# Fitting a helical minibinder to the strands of YfaZ

A tyrosine stood among the leucines of the binding site on YfaZ, a protein from Candidatus Tenderia electrophaga. Its side chain offered both an aromatic face for packing and a hydroxyl for hydrogen bonding. Around it lay a surface built mostly of β-strands, which a 90-residue minibinder met with two helices.

Target sequence: MAMKLRASVAALLCVFVAEAGARELDLSLSNDTALLRYATPISYSGSGHTDADFGFMYTESNNMMILGGIEMMGEAGSSAPGLHFGVGIKGYGVSLDSGDDVGSVALGAKAWFVPPKQERLGLVGQFYFGPDVTTFGDAEKFWDFSVRSEYEVLPEAAIYVGYRNVRAKLSRGRNVDLDKGWHLGLRMSF

Starting binder: HKYRKEKLKKLLKQAQQNFNKIISVQIEFIELYIEKKKAKKSKDEDSEEKEKELKKKMKELFKKLKVAFKNFFKAVLELAELEEEIEENN

This is the structural model for those sequences.
Amino acid sequence: MAMKLRASVAALLCVFVAEAGARELDLSLSNDTALLRYATPISYSGSGHTDADFGFMYTESNNMMILGGIEMMGEAGSSAPGLHFGVGIKGYGVSLDSGDDVGSVALGAKAWFVPPKQERLGLVGQFYFGPDVTTFGDAEKFWDFSVRSEYEVLPEAAIYVGYRNVRAKLSRGRNVDLDKGWHLGLRMSF
Amino acid sequence: HKYRKEKLKKLLKQAQQNFNKIISVQIEFIELYIEKKKAKKSKDEDSEEKEKELKKKMKELFKKLKVAFKNFFKAVLELAELEEEIEENN
């Protein structure tokens, strides 16, 4: 049973990684939180593209989150060279060490700016929000916020530092932060 | 130069090994998470003790993930340094 499941999950991840032409893998670490994220384009249209986004977050305090969604990305235009915008929808599933479980469907946006004369530098911000009506289980609201600064160290690899806040407002009182603080990471494109 | 070629091979191997470790730890996290949820739901005689053991294993995996991530990050930075050195000599 466990060996079969492990082999099946590994095979799925390998196939997913192998089939996408321009793929992105994102690894980040904060003091007590790790996030692995994978994104791949699933369609192209006009001046933009649509990405599928998957991620897994783990904390030292035994919280776990999965996320999955789609994000439409496009360029802002010639009046703002280097600026890209995205809008999307993401589903989140959270298992807290306390025994609370959270599900949420969030809408959000992403901005990515590469200054024209600083081509190795990138500034990225994103915000996804799940209101009460689309947040289920033991929480009433959910959000996933981050900003970061990236620097290209290799043609297809960038390191980054940023701030991330992933929070669930529990129905029975307190906010729970799965991540709140700065982090260091690595983004690779294939 | 022979030295740079051997250093490049070594760094690429280090990066690949730590990347594979990161992925392996990710897969194991998923397996342990599923087993933890099963233990929590089962209400079996020893389900509470099993859940505690699984939580401990996940904490140990998190420490391994941090080490693998740090080693991978270091290898990538050393590869970037070597790439810059090669460009200066060409």

All structures and outcomes here were computed rather than measured, so every statement about binding is a prediction. A script chose the changes, and each trial was made from and compared with the parent sequence, meaning the best design up to that point.

That tyrosine, the target's Tyr58, initially met Gln26 and Phe29 of the binder's first helix. Farther along, this helix reached a polar edge of the target around Ser95, Asp97 and Asp101. The second helix laid phenylalanines across a hydrophobic patch that included the target's Leu27, Leu29 and Leu186.

## The rim and the first helix

Trial 1 put aspartate in place of Glu83, which lay late in the binder's second helix and only grazed the target's Leu154. The predicted effect was neutral, and the starting design remained the parent. Aspartate rested against the same leucine, suggesting that the length of this acidic side chain mattered little.

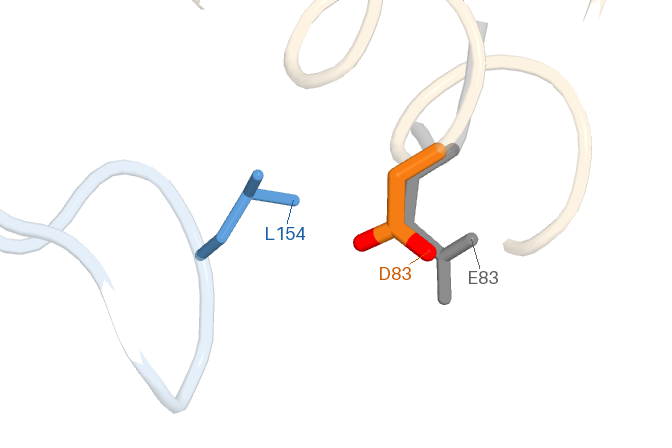
Aspartate in place of Glu83 beside the target's Leu154, with the old side chain gray, the new one orange and target residues blue. Dashes in these pictures mark polar contacts in a single prediction; only those that persist from model to model count as bonds in the text.

Trial 2 tested lysine in place of Tyr33, a first-helix residue lying against the target's Met64 and Ser95. Predicted affinity held level, and the change was not kept. Lysine lost Met64 but stayed against Ser95 and formed hydrogen bonds to the backbone of the target's Asn62 and Ser95. Polar contacts apparently could stand in for the ring here.

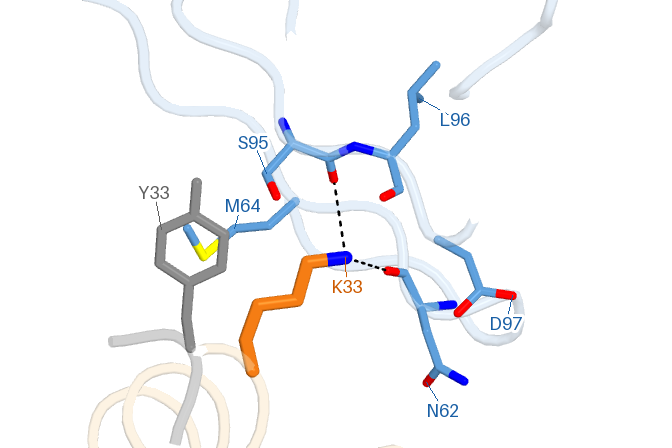
Lysine in place of Tyr33, with the target's Asn62, Met64, Ser95 and Asp97.

Trial 3 introduced isoleucine in place of Gln26, which touched the target's Leu36, Phe56 and Tyr58 and hydrogen-bonded to the tyrosine. The variant underperformed in silico and was discarded. Isoleucine kept Leu36 and Phe56 but lost Tyr58 altogether. Although the surroundings were largely hydrophobic, they seemed to suit a side chain with a polar tip.

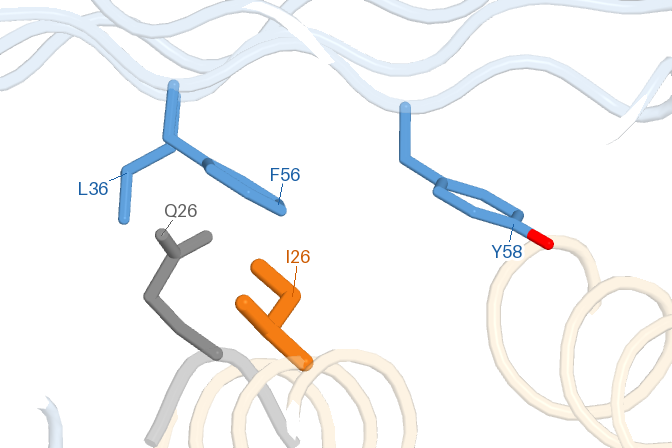
Isoleucine in place of Gln26, with the target's Leu36, Phe56 and Tyr58.

## The polar edge and the leucine patch

Trial 4 combined arginine in place of Lys40, a first-helix residue that brushed the target's Gly99, with isoleucine in place of Phe69, which spanned the target's Leu27, Ser28 and Leu29 from the second helix. Predicted affinity rose, and this became the parent sequence.

Arginine made a salt bridge and a backbone hydrogen bond to the target's Asp97. Isoleucine retained only Leu29, while the binder's Lys70 and Phe73 gained contacts with the target's Leu29 and Gly185, respectively. Either the new polar link or a resettling of the helix around a smaller side chain could have been responsible.

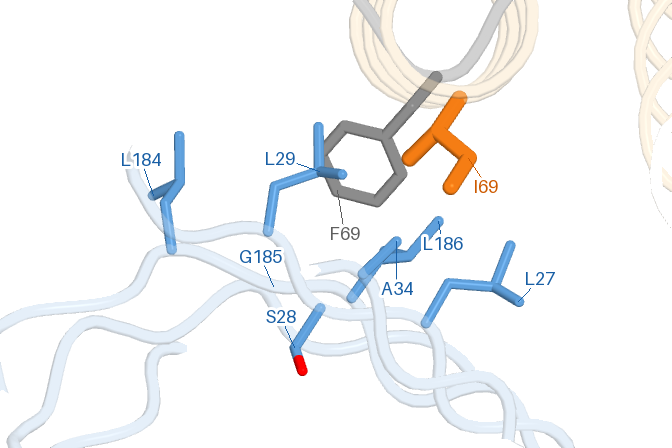
Isoleucine in place of Phe69, with the target's Leu27, Ser28, Leu29 and Leu186.

Trial 5 placed tryptophan in place of Lys55 and leucine in place of Phe62, both in the second helix. The lysine had paired with the target's Asp97, and the phenylalanine had covered its Asp32, Thr33, Tyr58, Thr59 and Glu60. The pair was predicted to weaken binding and was dropped.

Tryptophan met the target's Asn62 but could form no salt bridge, and the binder's Lys36 and Arg40 also lost their bridges to Asp97. Leucine no longer reached Asp32 or Thr33. Lost charge pairing, reduced coverage or both may have outweighed a new bridge from the binder's Lys66 to Glu60.

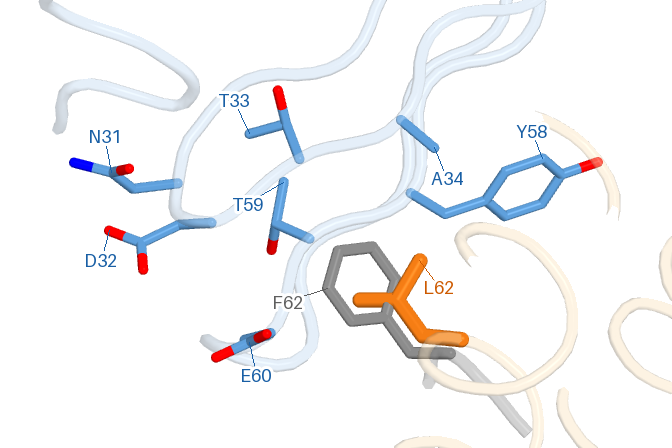
Leucine in place of Phe62, with the target's Asp32, Thr33, Tyr58, Thr59 and Glu60.

Trial 6 brought tyrosine in place of Phe72 and proline in place of Leu77. From the second helix, the phenylalanine touched the target's Leu27, Leu186 and Met188, and the leucine touched its Val153. The predicted effect was strongly negative, and neither change was kept.

Tyrosine preserved the ring's contacts and added the target's Leu25, but proline made no lasting contact, and the binder's Ala80 also lost Val153. Proline lacks the backbone amide hydrogen a helix needs, making it the likelier cause, although a hydroxyl among hydrophobic residues might also have cost something.

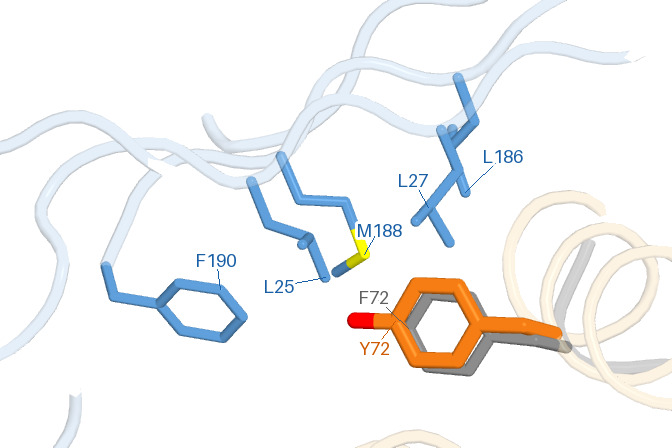
Tyrosine in place of Phe72, with the target's Leu25, Leu27, Leu186 and Met188.

Trial 7 used leucine in place of Arg40, a partner of the target's Asp97, and leucine in place of Val76, which sat against the target's Leu186 from the second helix. The design was inferior by the score and was set aside. Leu40 had no stable partner, whereas Leu76 still met Leu186, and contacts with the target's N-terminal segment shifted. Losing the arginine's polar bonds was a plausible cause, but its effect was not isolated.

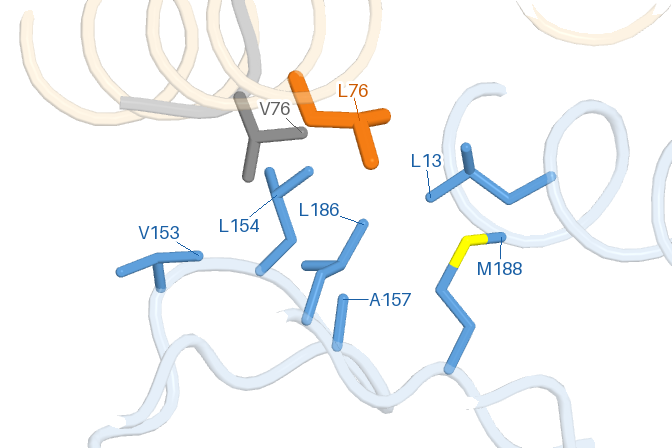
Leucine in place of Val76, with the target's Val153, Leu154, Leu186 and Met188.

Trial 8 examined leucine in place of Phe72, the ring over the target's Leu27, Leu186 and Met188. It performed about as well as the parent sequence in silico and was not adopted. Of those partners leucine kept only Leu186, so a smaller hydrophobic side chain appeared sufficient.

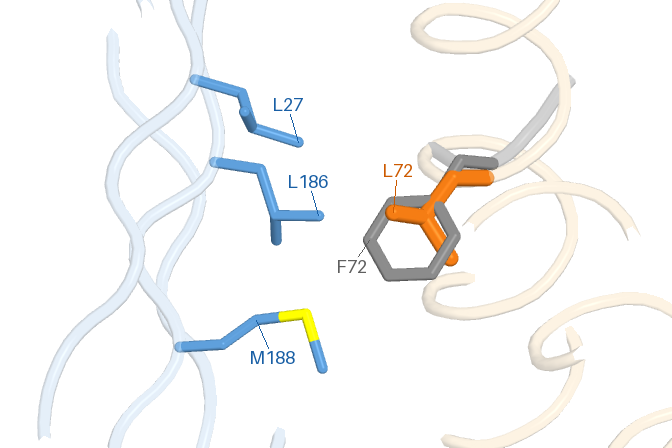
Leucine in place of Phe72, with the target's Leu27, Leu186 and Met188.

Trial 9 enlarged neighbors on the second helix, with tryptophan in place of Val76 and leucine in place of Ala80. Valine had touched the target's Leu186, and alanine its Val153 and Leu154. Predicted affinity fell, so the parent stood. Tryptophan added the target's Ala157 and Met188, but leucine lost Leu154, and the binder's Lys66 parted from the target's Leu29. The combined bulk may have disturbed the seating of the helix.

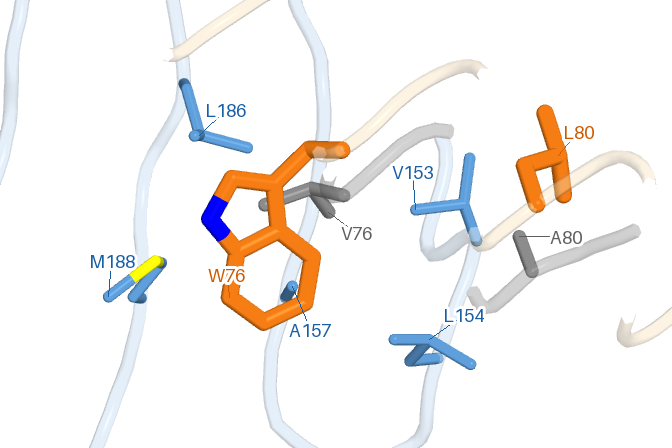
Tryptophan in place of Val76 and leucine in place of Ala80, with the target's Val153, Leu154, Ala157, Leu186 and Met188.

## Around the target's tyrosines and Ser95

Trial 10 put alanine in place of Gln26, which in this parent lay against the target's Phe56 and Tyr58 and hydrogen-bonded to both Tyr38 and Tyr58. The predicted effect was negative, and glutamine stayed. Alanine reached only Phe56. Like isoleucine, it offered no side-chain hydrogen bond, which suggested that the position benefited from glutamine's reach and amide group.

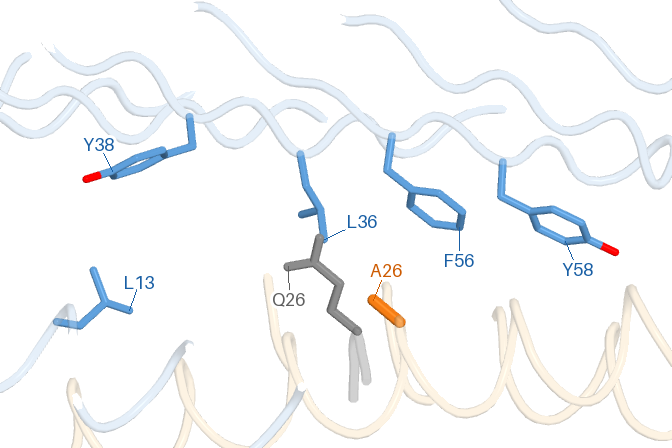
Alanine in place of Gln26, with the target's Leu36, Tyr38, Phe56 and Tyr58.

Trial 11 tried glutamate in place of Tyr33, then in contact with the target's Met64 and Ser95 and hydrogen-bonded to the serine. The variant outperformed the parent sequence in silico and replaced it.

Glutamate kept both Met64 and the hydrogen bond, a combination the earlier lysine had lacked. Its methylenes could lie against methionine while its carboxylate engaged serine. Yet the binder's Gln26 lost its hydrogen bond to the target's Tyr58, and Lys36 and Arg40 lost their salt bridges to Asp97. The contacts therefore did not explain the gain, though they indicated that those particular bonds were dispensable.

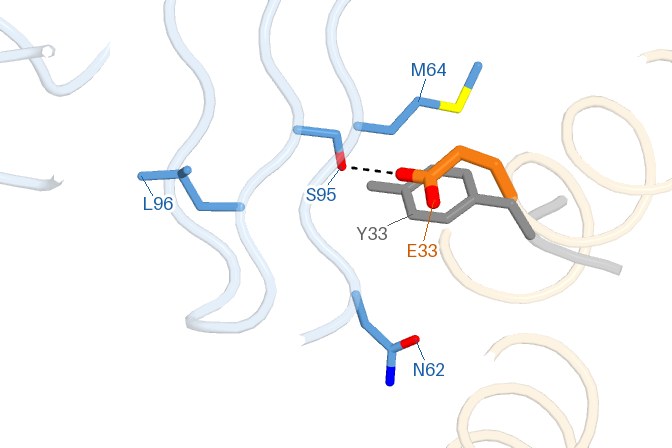
Glutamate in place of Tyr33, with the target's Asn62, Met64 and Ser95.

Trial 12 paired arginine in place of Lys59 with alanine in place of Glu88, both in the second helix. The lysine skimmed the target's Glu60 and Asn62, and the glutamate had no regular partner. Predicted affinity was essentially unchanged, and the parent was retained. Arginine remained just as marginal and alanine made no contact, consistent with minor roles for both.

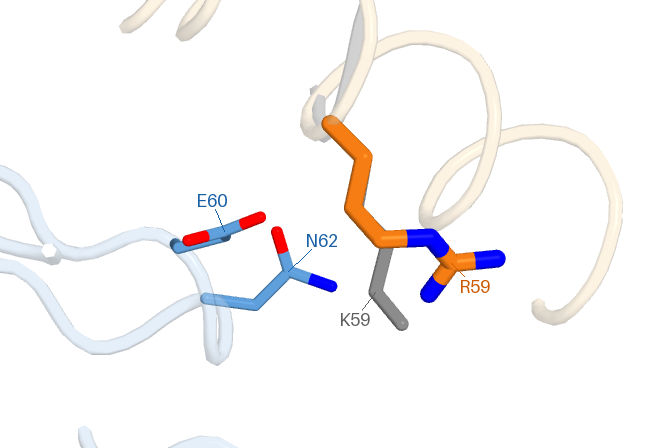
Arginine in place of Lys59, with the target's Glu60 and Asn62.

Trial 13 set alanine in place of Ser47, early in the second helix and clear of the target. The two designs were comparable by the score, so serine stayed. Alanine was likewise out of reach, which probably accounted for the result.

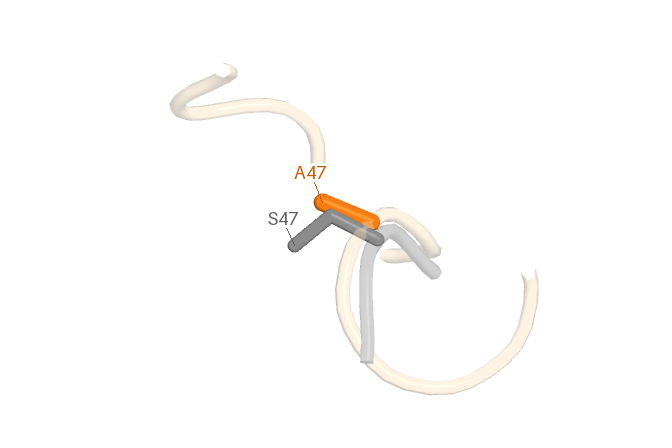
Alanine in place of Ser47, with no target residue near enough to be drawn.

Trial 14 changed both helices, with leucine in place of Phe29, which leaned on the target's Tyr58, and glutamine in place of Met58, which only just reached the target's Asn62. The combination was predicted to strengthen binding and became the parent sequence.

The binder's new leucine touched the target's Phe56 as well as Tyr58, while the glutamine lay against that tyrosine and hydrogen-bonded to it. The binder's Lys66 also gained a salt bridge to the target's Glu60. Serving both the ring and the polar character of Tyr58 was a likely advantage, though neither change could be credited alone.

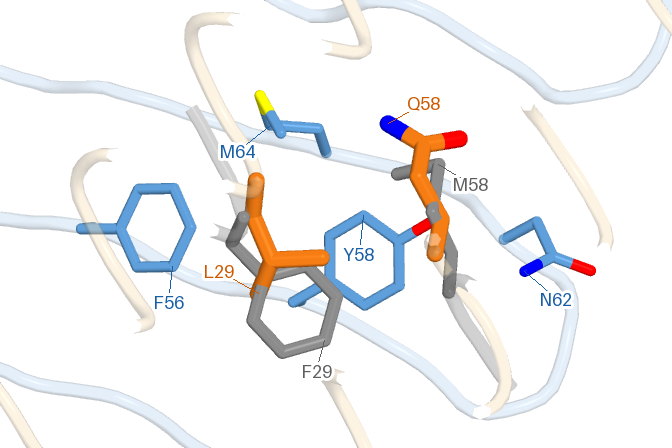
Leucine in place of Phe29 and glutamine in place of Met58, with the target's Phe56, Tyr58, Asn62 and Met64.

## The outer reaches of the helices

Trial 15 placed valine in place of Glu51, a second-helix residue without a steady partner. The predicted effect was neutral, and the change was left behind. Valine also stayed off the target. The binder's Arg40 and Lys55 gained backbone hydrogen bonds to the target's Asp97, with no evident benefit.

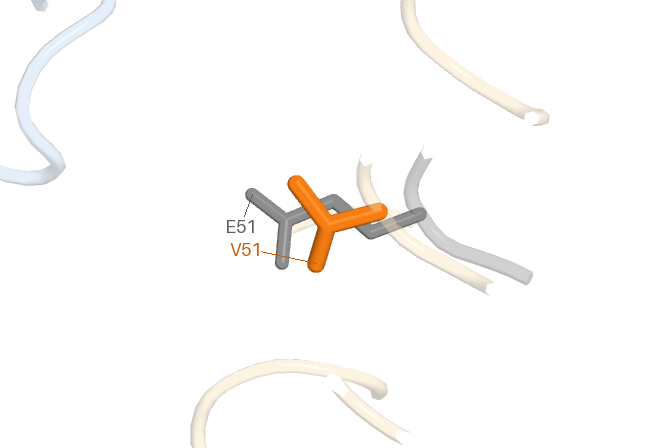
Valine in place of Glu51, with no target residue within drawing range.

Trial 16 introduced aspartate in place of Asn20 and alanine in place of Ile27, first-helix residues that had no persistent target contacts in this parent. Predicted affinity held steady, and the parent remained. Alanine touched nothing consistently, while aspartate came near the like charge of the target's Glu19. Any repulsion was apparently small or offset.

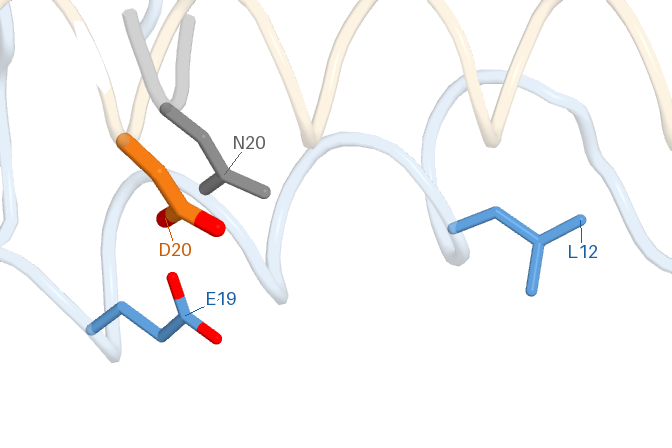
Aspartate in place of Asn20, with the target's Leu12 and Glu19.

Trial 17 tested methionine in place of Phe19, which met the target's Leu25 and Tyr38 from the first helix. The variant matched the parent sequence in silico and was not carried forward. Methionine held Leu25 but lost Tyr38, as did the binder's Ile23. A flexible hydrophobic chain seemed adequate here.

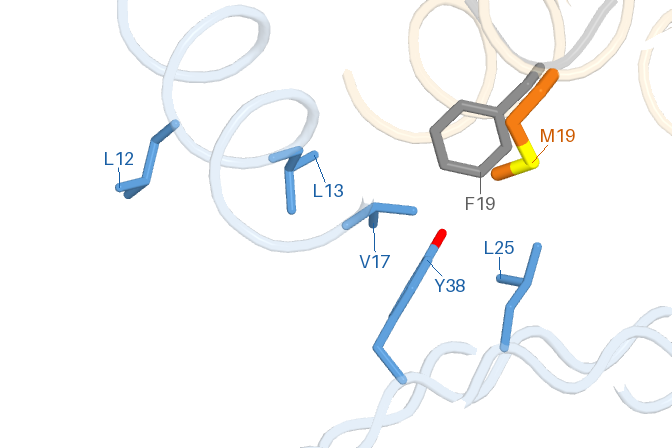
Methionine in place of Phe19, with the target's Leu25 and Tyr38.

Trial 18 combined phenylalanine in place of Val76, against the target's Leu186, with tyrosine in place of Glu83, against its Leu154. The design was neither superior nor inferior by the score, and the parent stood. Phenylalanine spread to the target's Val153, Leu154, Ala157 and Met188, and tyrosine added Pro155. The binder's Glu84 also paired with the target's Arg120. Why this broader contact brought no predicted gain was unclear.

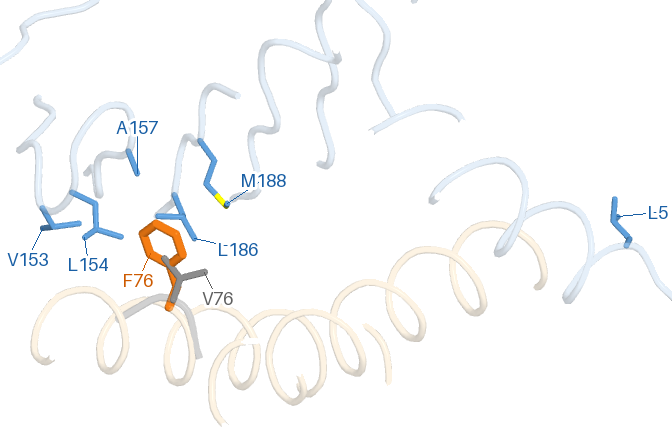
Phenylalanine in place of Val76, with the target's Val153, Leu154, Ala157, Leu186 and Met188.

## The assembled interface

The best design came from trial 14 and carried Leu29, Glu33, Arg40, Gln58 and Ile69 as its changes. It far outperformed the starting binder in silico, and its interface was modelled with confidence.

Final binder: HKYRKEKLKKLLKQAQQNFNKIISVQIELIELEIEKKKARKSKDEDSEEKEKELKKKQKELFKKLKVAIKNFFKAVLELAELEEEIEENN

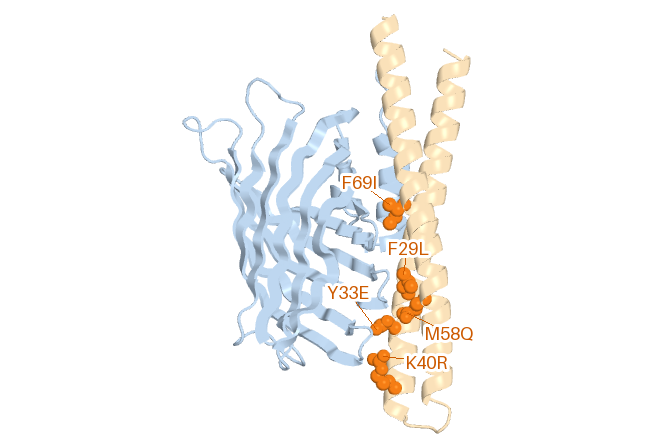
The final complex, with the target pale blue, the binder pale orange and the side chains that differ from the start as orange spheres.

The predictions favored a mix of packing and hydrogen bonding around the target's Tyr38, Phe56 and Tyr58. The binder's Gln26 had the clearest support, since both nonpolar replacements lowered predicted affinity, and it ended with a hydrogen bond to Tyr38. Leucine at binder position 29 and glutamine at 58 were favored as a pair.

At the polar edge, the predictions preferred glutamate at binder position 33, against the target's Met64 and Ser95. The binder's Lys37, Lys55 and Lys66 paired with the target's Asp101, Asp97 and Glu60, respectively. Arg40 arrived in a favorable pair of changes but had no steady contact in the final model.

Along the second helix, the favored design kept Phe62 across the target's Thr33, Tyr58 and Glu60, and presented hydrophobic side chains at 69, 72, 73, 76 and 80 to the patch around the target's Leu27, Leu29, Val153 and Leu186. Binder positions 19 and 72 tolerated nonaromatic hydrophobic residues, and no design with a larger residue at 76 improved the prediction.

On evidence from paired changes, the predictions argued against proline within the second helix, simultaneous bulk at binder positions 76 and 80, and hydrophobic replacements for Arg40 or Lys55 alongside the changes tested with them. Above all, they favored keeping a hydrogen-bonding side chain at binder position 26, next to the target's tyrosines.